The binding site on this CheW-like domain-containing protein from Gammaproteobacteria poses a problem of mixed chemistry. Nonpolar side chains lie among charged residues and exposed backbone groups, and a binder must cover the former while compensating the latter for any water it displaces. All structures and binding effects described here are computed, not measured.

The target sequence is: MTTLELSRQFLTFQLAGDLYGVPTGCVREIIEYGAVTAVPMLPPAMRGVINLRGAAVPVVDLGMRFHQRLTETSRRSCIVVLEIQVGERSQVFGIVVDAVCEVLELAAEVVEPAPRFGATIRTDFILGMAKQDAGFIILLDMDRVLGEDDLARLADMSAA

The starting design, a 69-residue minibinder, is: PPPPFPFSSEESRRAFRFLLRLFVKATKNMSEEEAREKWAEFWRFLQDAGADEELKEEYERAYDRRFNQ

Backbone model:
């Protein structure tokens, strides 16, 4: 192995005025937001399922997950299809985003830890913050964001 | 309109299994009467989606654990 540090590529996207990134290694594809089939009694953060070329893909609303507010969709809205680890199994999810931006290559030394104060979202969702010319990119730990127990707790709260 | 969700792929089965787990957790604190109504609704959803025999068996086992334990 050479002494060069390995950098990671992130797909960046906008959500509710902030810029986020996920590792491209978990990204399967990006599609336009479209018809989502509702599923009974799921947590509000679960928009439902889509039929992606014959495969069912659950769709999560990150706006609802992060801010308890359903994402307003537009013609620019996308579903980013991800494969992540949930417990001992991999799962394929779609996440609703306001717009997909670009793929960036980020060296580990430009990634700072989550802020102690004023974090936009829960800090256990954050892998790190990357400084860019246009501000910071919030790098997400999707295994934590899409945690099955946390999603189920949101449903319990909405039933109150 | 898109076609029904065929359960011909392992990804579809995994997706619906995940949704069933969330549904089980979401209905855990309901009264039995209310929960039975919601479970019947979810069963109809699975049937309309074309659930295969394996997923139907998983639903039935979860149903028994919730109501017949």
């Amino acid at each position: 192995m050479t002494t060069l540090e390995l950098s990671r590529q992130f797909l960046t996207f906008q959500l509710a005025g902030d810029l986020y990134g996920v590792p491209t290694g978990c990204v399967r594809e990006i599609i336009e937001y479209g018809a989502v089939t509702a599923v009974p009694m799921l947590p509000p953060a679960m928009r439902g399922v889509i039929n992606l070329r014959g495969a069912a893909v659950p769709v999560v609303d990150l706006g609802m997950r992060f801010h308890q507010r359903l994402t307003e969709t537009s013609r620019r809205s996308c579903i980013v299809v991800l494969e992540i680890q949930v417990g001992e199994r991999s799962q394929v999810f779609g996440i609703v985003v306001d717009a997909v931006c670009e793929v960036l290559e980020l060296a580990a030394e430009v990634v700072e830890p989550a802020p102690r104060f004023g974090a936009t979202i829960r800090t256990d969702f954050i892998l790190g913050m990357a400084k860019q010319d246009a501000g910071f990119i919030i790098l997400l730990d999707m295994d934590r964001v899409l945690g099955e127990d946390d999603l189920a707790r949101l449903a319990d709260m909405s039933a109150a | 309109p898109p076609p029904p969700f065929p359960f011909s792929s392992e990804e579809s089965r995994r997706a619906f299994r995940f949704l069933l787990r969330l549904f089980v957790k979401a209905t855990k604190n309901m009264s039995e009467e209310e929960a039975r109504e919601k479970w019947a609704e979810f069963w109809r959803f699975l049937q309309d989606a074309g659930a295969d025999e394996e997923l139907k068996e998983e639903y039935e086992r979860a149903y028994d654990r919730r109501f017949n334990q």

The binder's N-terminal loop lies by target residues V49 to A56, its first helix reaches from target R28 to E148 and A152, and its second helix meets the target's V39 to M41 loop. Each mutant is made from, and compared with, the best design so far, called the template. Substituted residues always belong to the binder.

The first mutant combines S8->A, in a loop, with W39->F, in the second helix; neither original residue touches the target consistently. Carrying both, the binder is predicted to be essentially unchanged in binding. The replacements also lack steady contacts, which probably explains this, and the template stays.

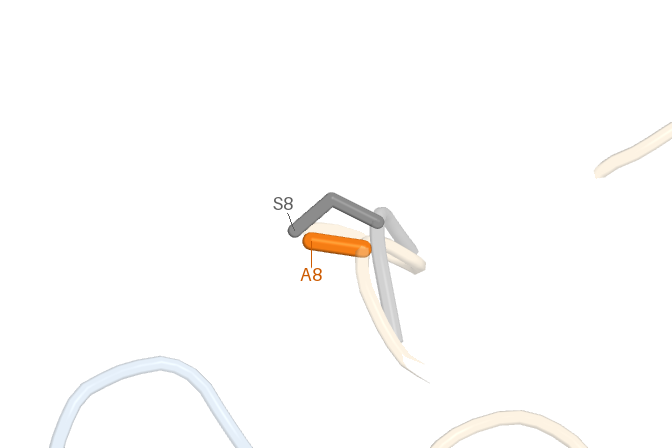
The S8->A site, with the old side chain gray and the new one orange; target residues, blue in close-ups, are too distant to appear here. These views use one predicted model apiece and draw its polar contacts as dashes; the discussion ignores those that don't recur across predictions.

E11->Q alters a first-helix glutamate that forms a salt bridge with target R28. For this substitution, the model expects binding to rise. The glutamine hydrogen-bonds to R28 and rests against target A55 and V92, suggesting that a neutral amide tolerates these nonpolar neighbours better than a carboxylate does. This mutant becomes the template.

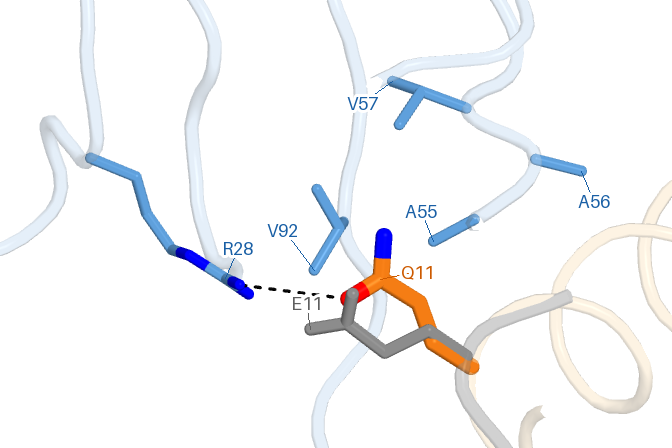
E11->Q beside target R28, A55 and V92.

F18->M and K25->Q come together in the first helix, where F18 contacts target M46, F93 and E148, and K25 pairs with target E148 and D149 while touching A152. They render the binder less potent in predicted binding. M18 meets target P58 and F93, and Q25 only grazes target D156. Losing either the ring or the salt bridges could be responsible, and neither substitution is kept.

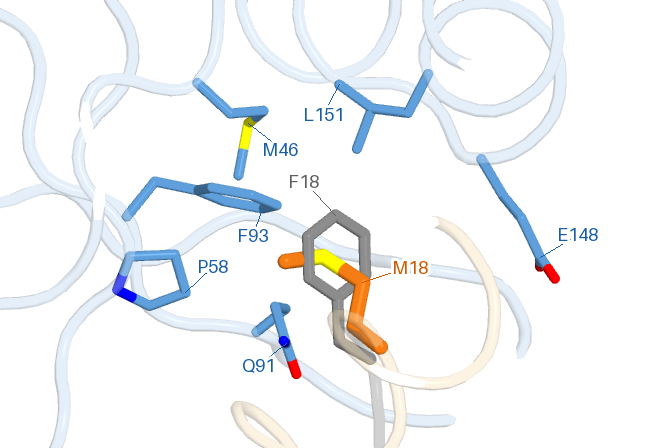
F18->M among target M46, P58, F93 and E148.

P6->D replaces a loop proline lying against target G54. Carrying it, the binder is improved in computed binding. D6 keeps that contact and adds a hydrogen bond between the two backbones, while binder Q11, S12 and R14 gain hydrogen bonds to target A56, G54 and S90, respectively. Proline lacks an amide hydrogen and restricts the chain, so the benefit may owe more to the backbone than to the charge. D6 joins the template.

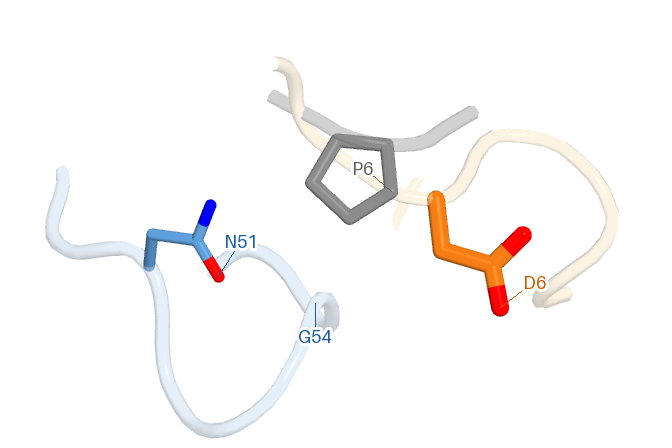
P6->D beside target N51 and G54.

F23->Y adds a hydroxyl to a first-helix ring that rests on target M41. The model expects binding to fall. Y23 retains M41 and hydrogen-bonds to the backbone of target P40, but binder F18 and L22 lose contact with target L151 and L42, respectively. The new bond may not repay the cost of desolvating the hydroxyl and disturbing its neighbours, and F23 stays.

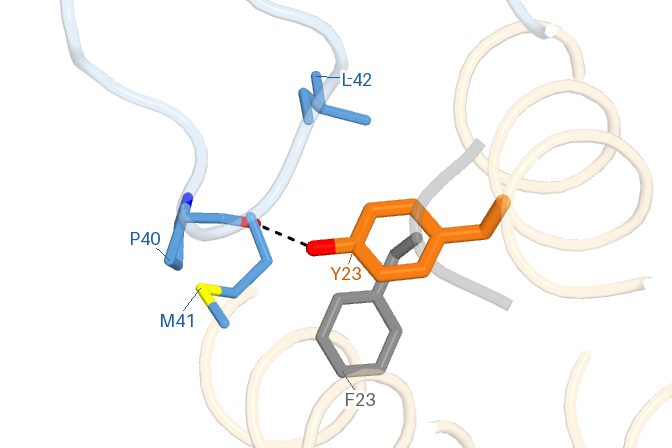
F23->Y with target P40, M41 and L42.

F23->N exchanges the same ring on target M41 for a short amide. This weakens predicted binding and is set aside. N23 finds no lasting partner, which, taken with the tyrosine result, suggests that the position prefers a wholly nonpolar side chain.

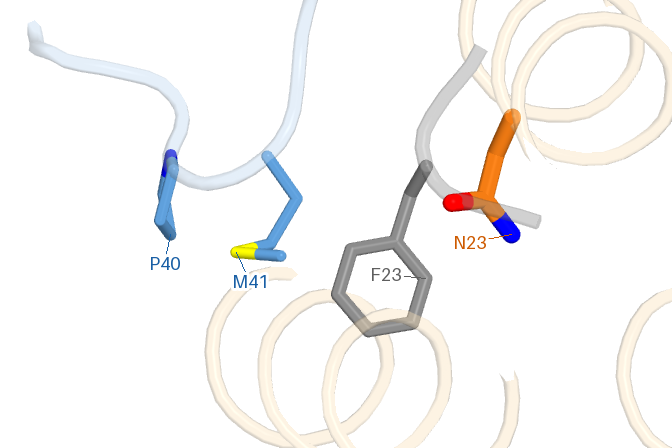
F23->N with target P40 and M41.

L22->F is next combined with F23->L. In the template's first helix, L22 sits against target L42, M46 and A155, and F23 against M41. Carrying the pair, the binder is greatly impaired in modelled binding. F22 spreads over target L42, P43, L151, A152 and A155, and L23 still reaches M41, but binder T27 loses M41 and binder R21 approaches the like charge of target R89. The larger residue at 22 may displace the helix, although its effect is not isolated.

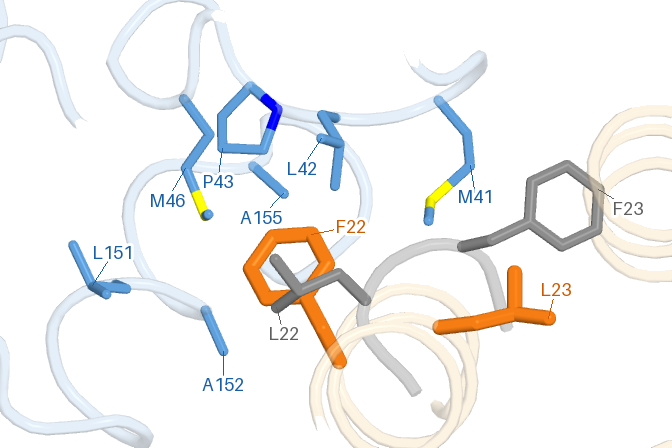
L22->F and F23->L among target M41, L42, P43, L151 and A155.

Another mutant pairs L22->F with F23->V, again altering the residues that cover target M41, L42, M46 and A155. The model expects binding to fall steeply. F22 again touches a wider patch, whereas V23 scarcely reaches M41. Crowding at 22, lost coverage at 23, or both could explain these two mutants, and the template keeps L22 and F23.

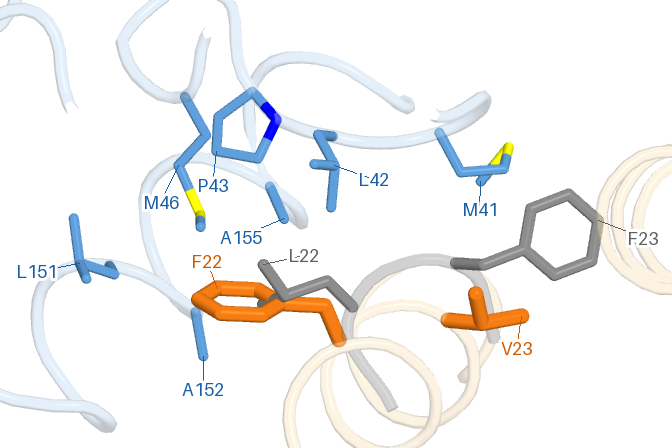
L22->F and F23->V among target M41, L42, M46, A152 and A155.

F5->V and D6->S alter the N-terminal loop, where F5 lies on target V49, I50, N51 and A56 and D6 bonds to the backbone of target G54. They render the binder far less potent in predicted binding and are dropped. V5 loses I50, and S6 only brushes the target, without the backbone bond. A smaller anchor and a looser loop may both contribute.

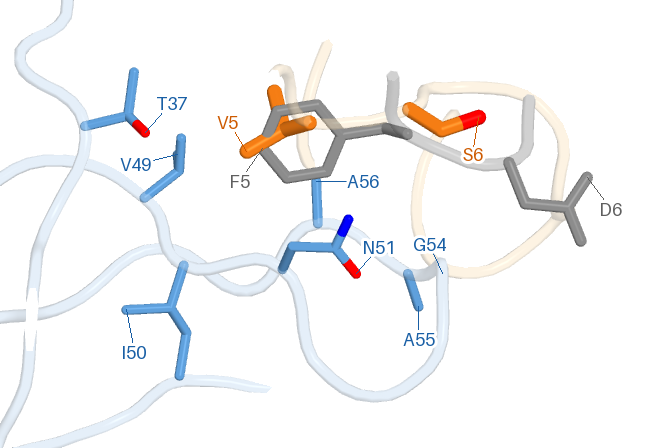
F5->V and D6->S with target V49, I50, N51, G54 and A56.

F5->L changes only the ring on target V49, I50, N51 and A56. Carrying it, the binder is severely impaired in computed binding, so F5 stays. Leucine retains just N51, implying that hydrophobicity is insufficient without the reach and flat face of phenylalanine.

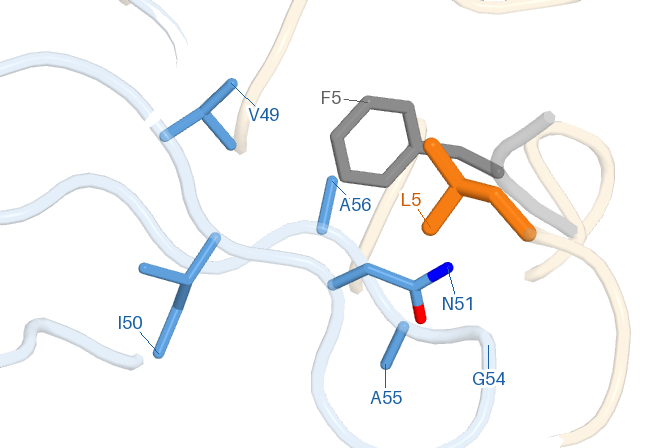
F5->L with target V49, I50, N51 and A56.

P4->R and R14->T replace a loop proline that skims target N51 and a first-helix arginine that hydrogen-bonds to target S90. For this pair, the model expects binding to rise. The backbone of R4 bonds to N51, T14 rests on target Q91, and binder L22 and F42 pick up target P43 and V39, respectively. The loop or the helix may seat better, but neither substitution can be credited separately. Both enter the template.

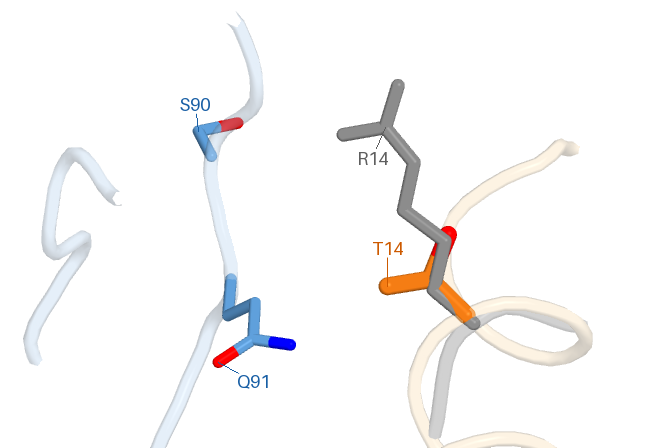
R14->T beside target S90 and Q91.

F5->W enlarges the ring lying on target V49, I50, N51 and A56. It renders the binder less potent in modelled binding and is not kept. Tryptophan preserves these partners, adds target T37 and hydrogen-bonds to the I50 backbone, so the contacts do not explain the loss. With the smaller replacements, it suggests a site closely matched to phenylalanine.

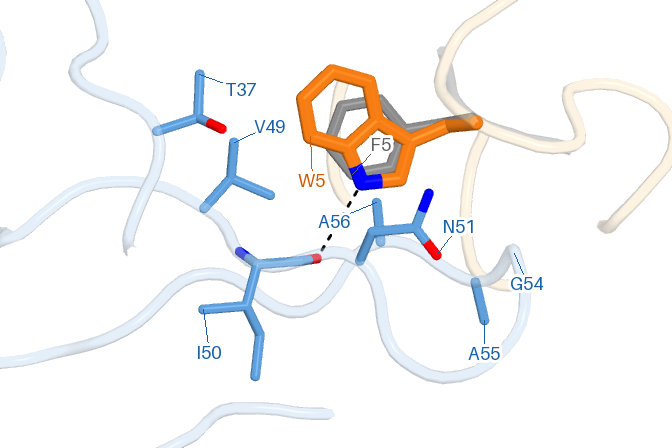
F5->W with target T37, V49, I50, N51 and A56.

K25->M removes a charge that now pairs with target D149, on a side chain that also touches target A152. Carrying it, the binder is about unchanged in predicted binding, and the template stands. M25 settles on target A155 instead, so nonpolar contact may offset the salt bridge, or the bridge may contribute little.

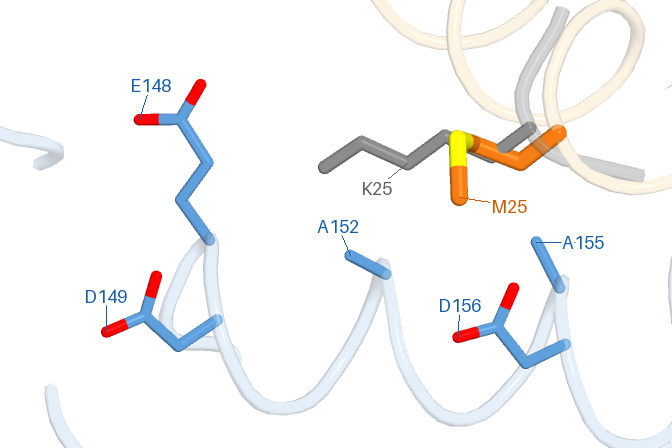
K25->M near target D149, A152 and A155.

A15->L enlarges a first-helix alanine tucked against target A56 and P58. The model expects binding to fall sharply. Leucine also reaches target V49, but the binder shifts on the target, and its Q11 loses R28, A55 and V92. There appears to be little room beyond a methyl group, and A15 is retained.

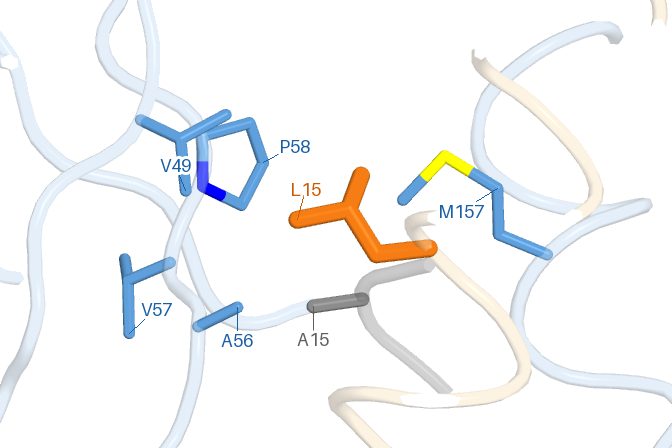
A15->L against target V49, A56 and P58.

E41->K reverses the charge of a second-helix residue resting on target P40. This lowers predicted potency of binding and is discarded. The lysine hardly meets P40; no salt bridge is lost, so poorer packing offers only a tentative explanation.

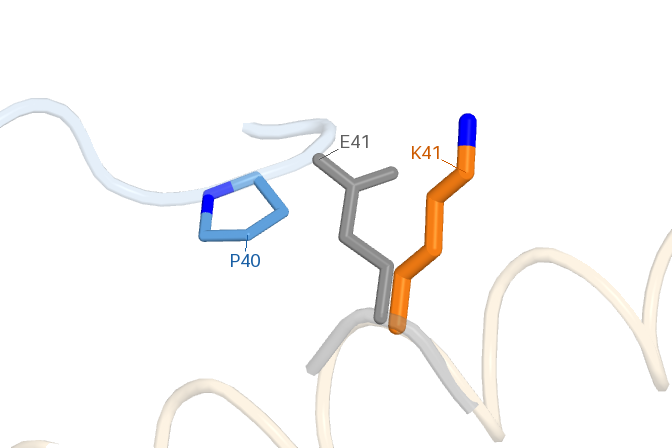
E41->K beside target P40.

R21->Q neutralises a first-helix arginine that lies against target E148 and pairs with it, close to the like charge of target R89. Carrying it, the binder is much the same in computed binding, and R21 remains. The glutamine only grazes E148, so the lost attraction and relieved repulsion may roughly cancel.

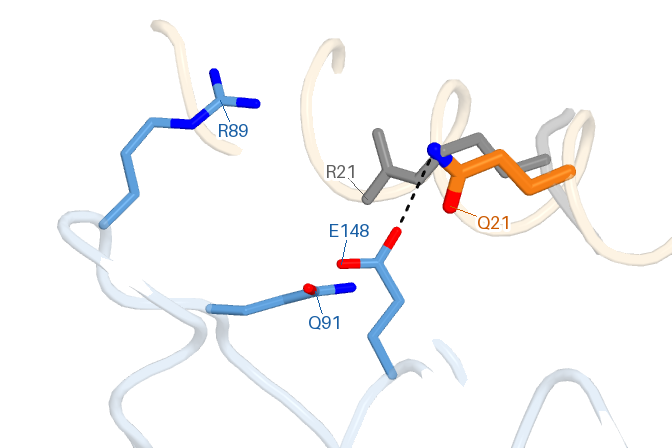
R21->Q with target R89, Q91 and E148.

A15->W puts an indole in place of the methyl facing target A56 and P58. The model expects a large fall in binding, and the mutant is dropped. W15 meets target M46 and P58, while binder F18 loses target P58 and F93, and binder Q11 loses its bond to target R28. As with leucine, bulk here seems to dislodge neighbouring contacts.

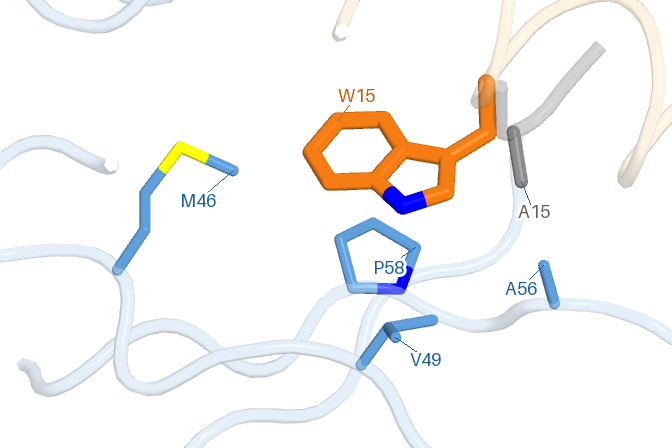
A15->W among target M46, V49, A56 and P58.

M30->W replaces a loop methionine that touches target M41. It renders the binder less potent in predicted binding and is not adopted. W30 still contacts M41, but binder A26 loses that residue and binder L19 loses target V49, perhaps because the rigid ring fits less readily than a flexible chain.

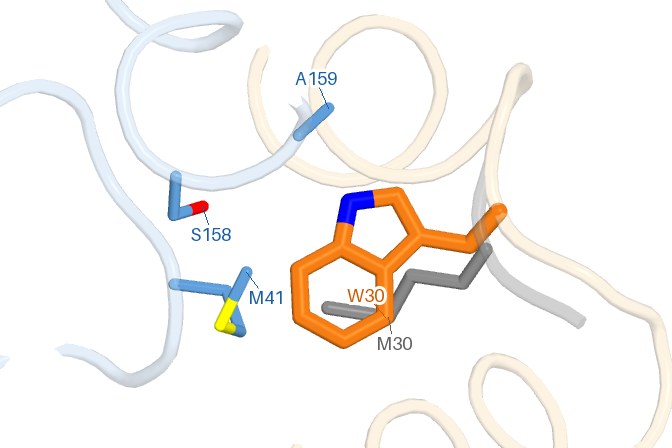
M30->W near target M41, S158 and A159.

The best design overall carries P4->R, P6->D, E11->Q and R14->T. It is predicted to bind far better than the starting design, and its interface is modelled with confidence.

Its sequence is: PPPRFDFSSEQSRTAFRFLLRLFVKATKNMSEEEAREKWAEFWRFLQDAGADEELKEEYERAYDRRFNQ

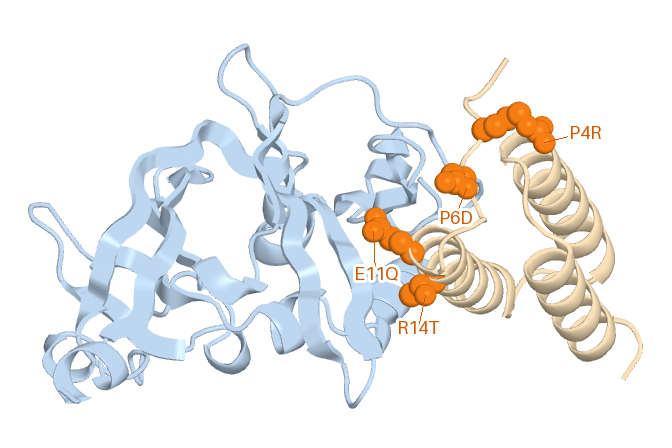
The final complex, with the target pale blue, the binder pale orange and the side chains that differ from the start as orange spheres.

The predictions favor a closely fitted nonpolar core. On the binder, this means phenylalanine at 5 over target V49 to N51 and A56, a small alanine at 15 against target A56 and P58, and phenylalanine at 23 and methionine at 30 on target M41. Binder F18 and L22 seem worth keeping, although they are altered only in combinations. Binder F42 and F45 cover target V39 and P40 but remain untested, and beside them glutamate is preferred to lysine at 41.

Around this core, the predictions favor a neutral amide at binder position 11 facing target R28, and a loop whose backbone bonds to target N51 and G54, as seen with D6 and with R4 accompanied by T14. The charges at binder positions 21 and 25 each appear replaceable. What they disfavor is bulk at 15, a larger or smaller residue at 5, polarity at 23 and tryptophan at 30, even where the new side chain makes additional contacts.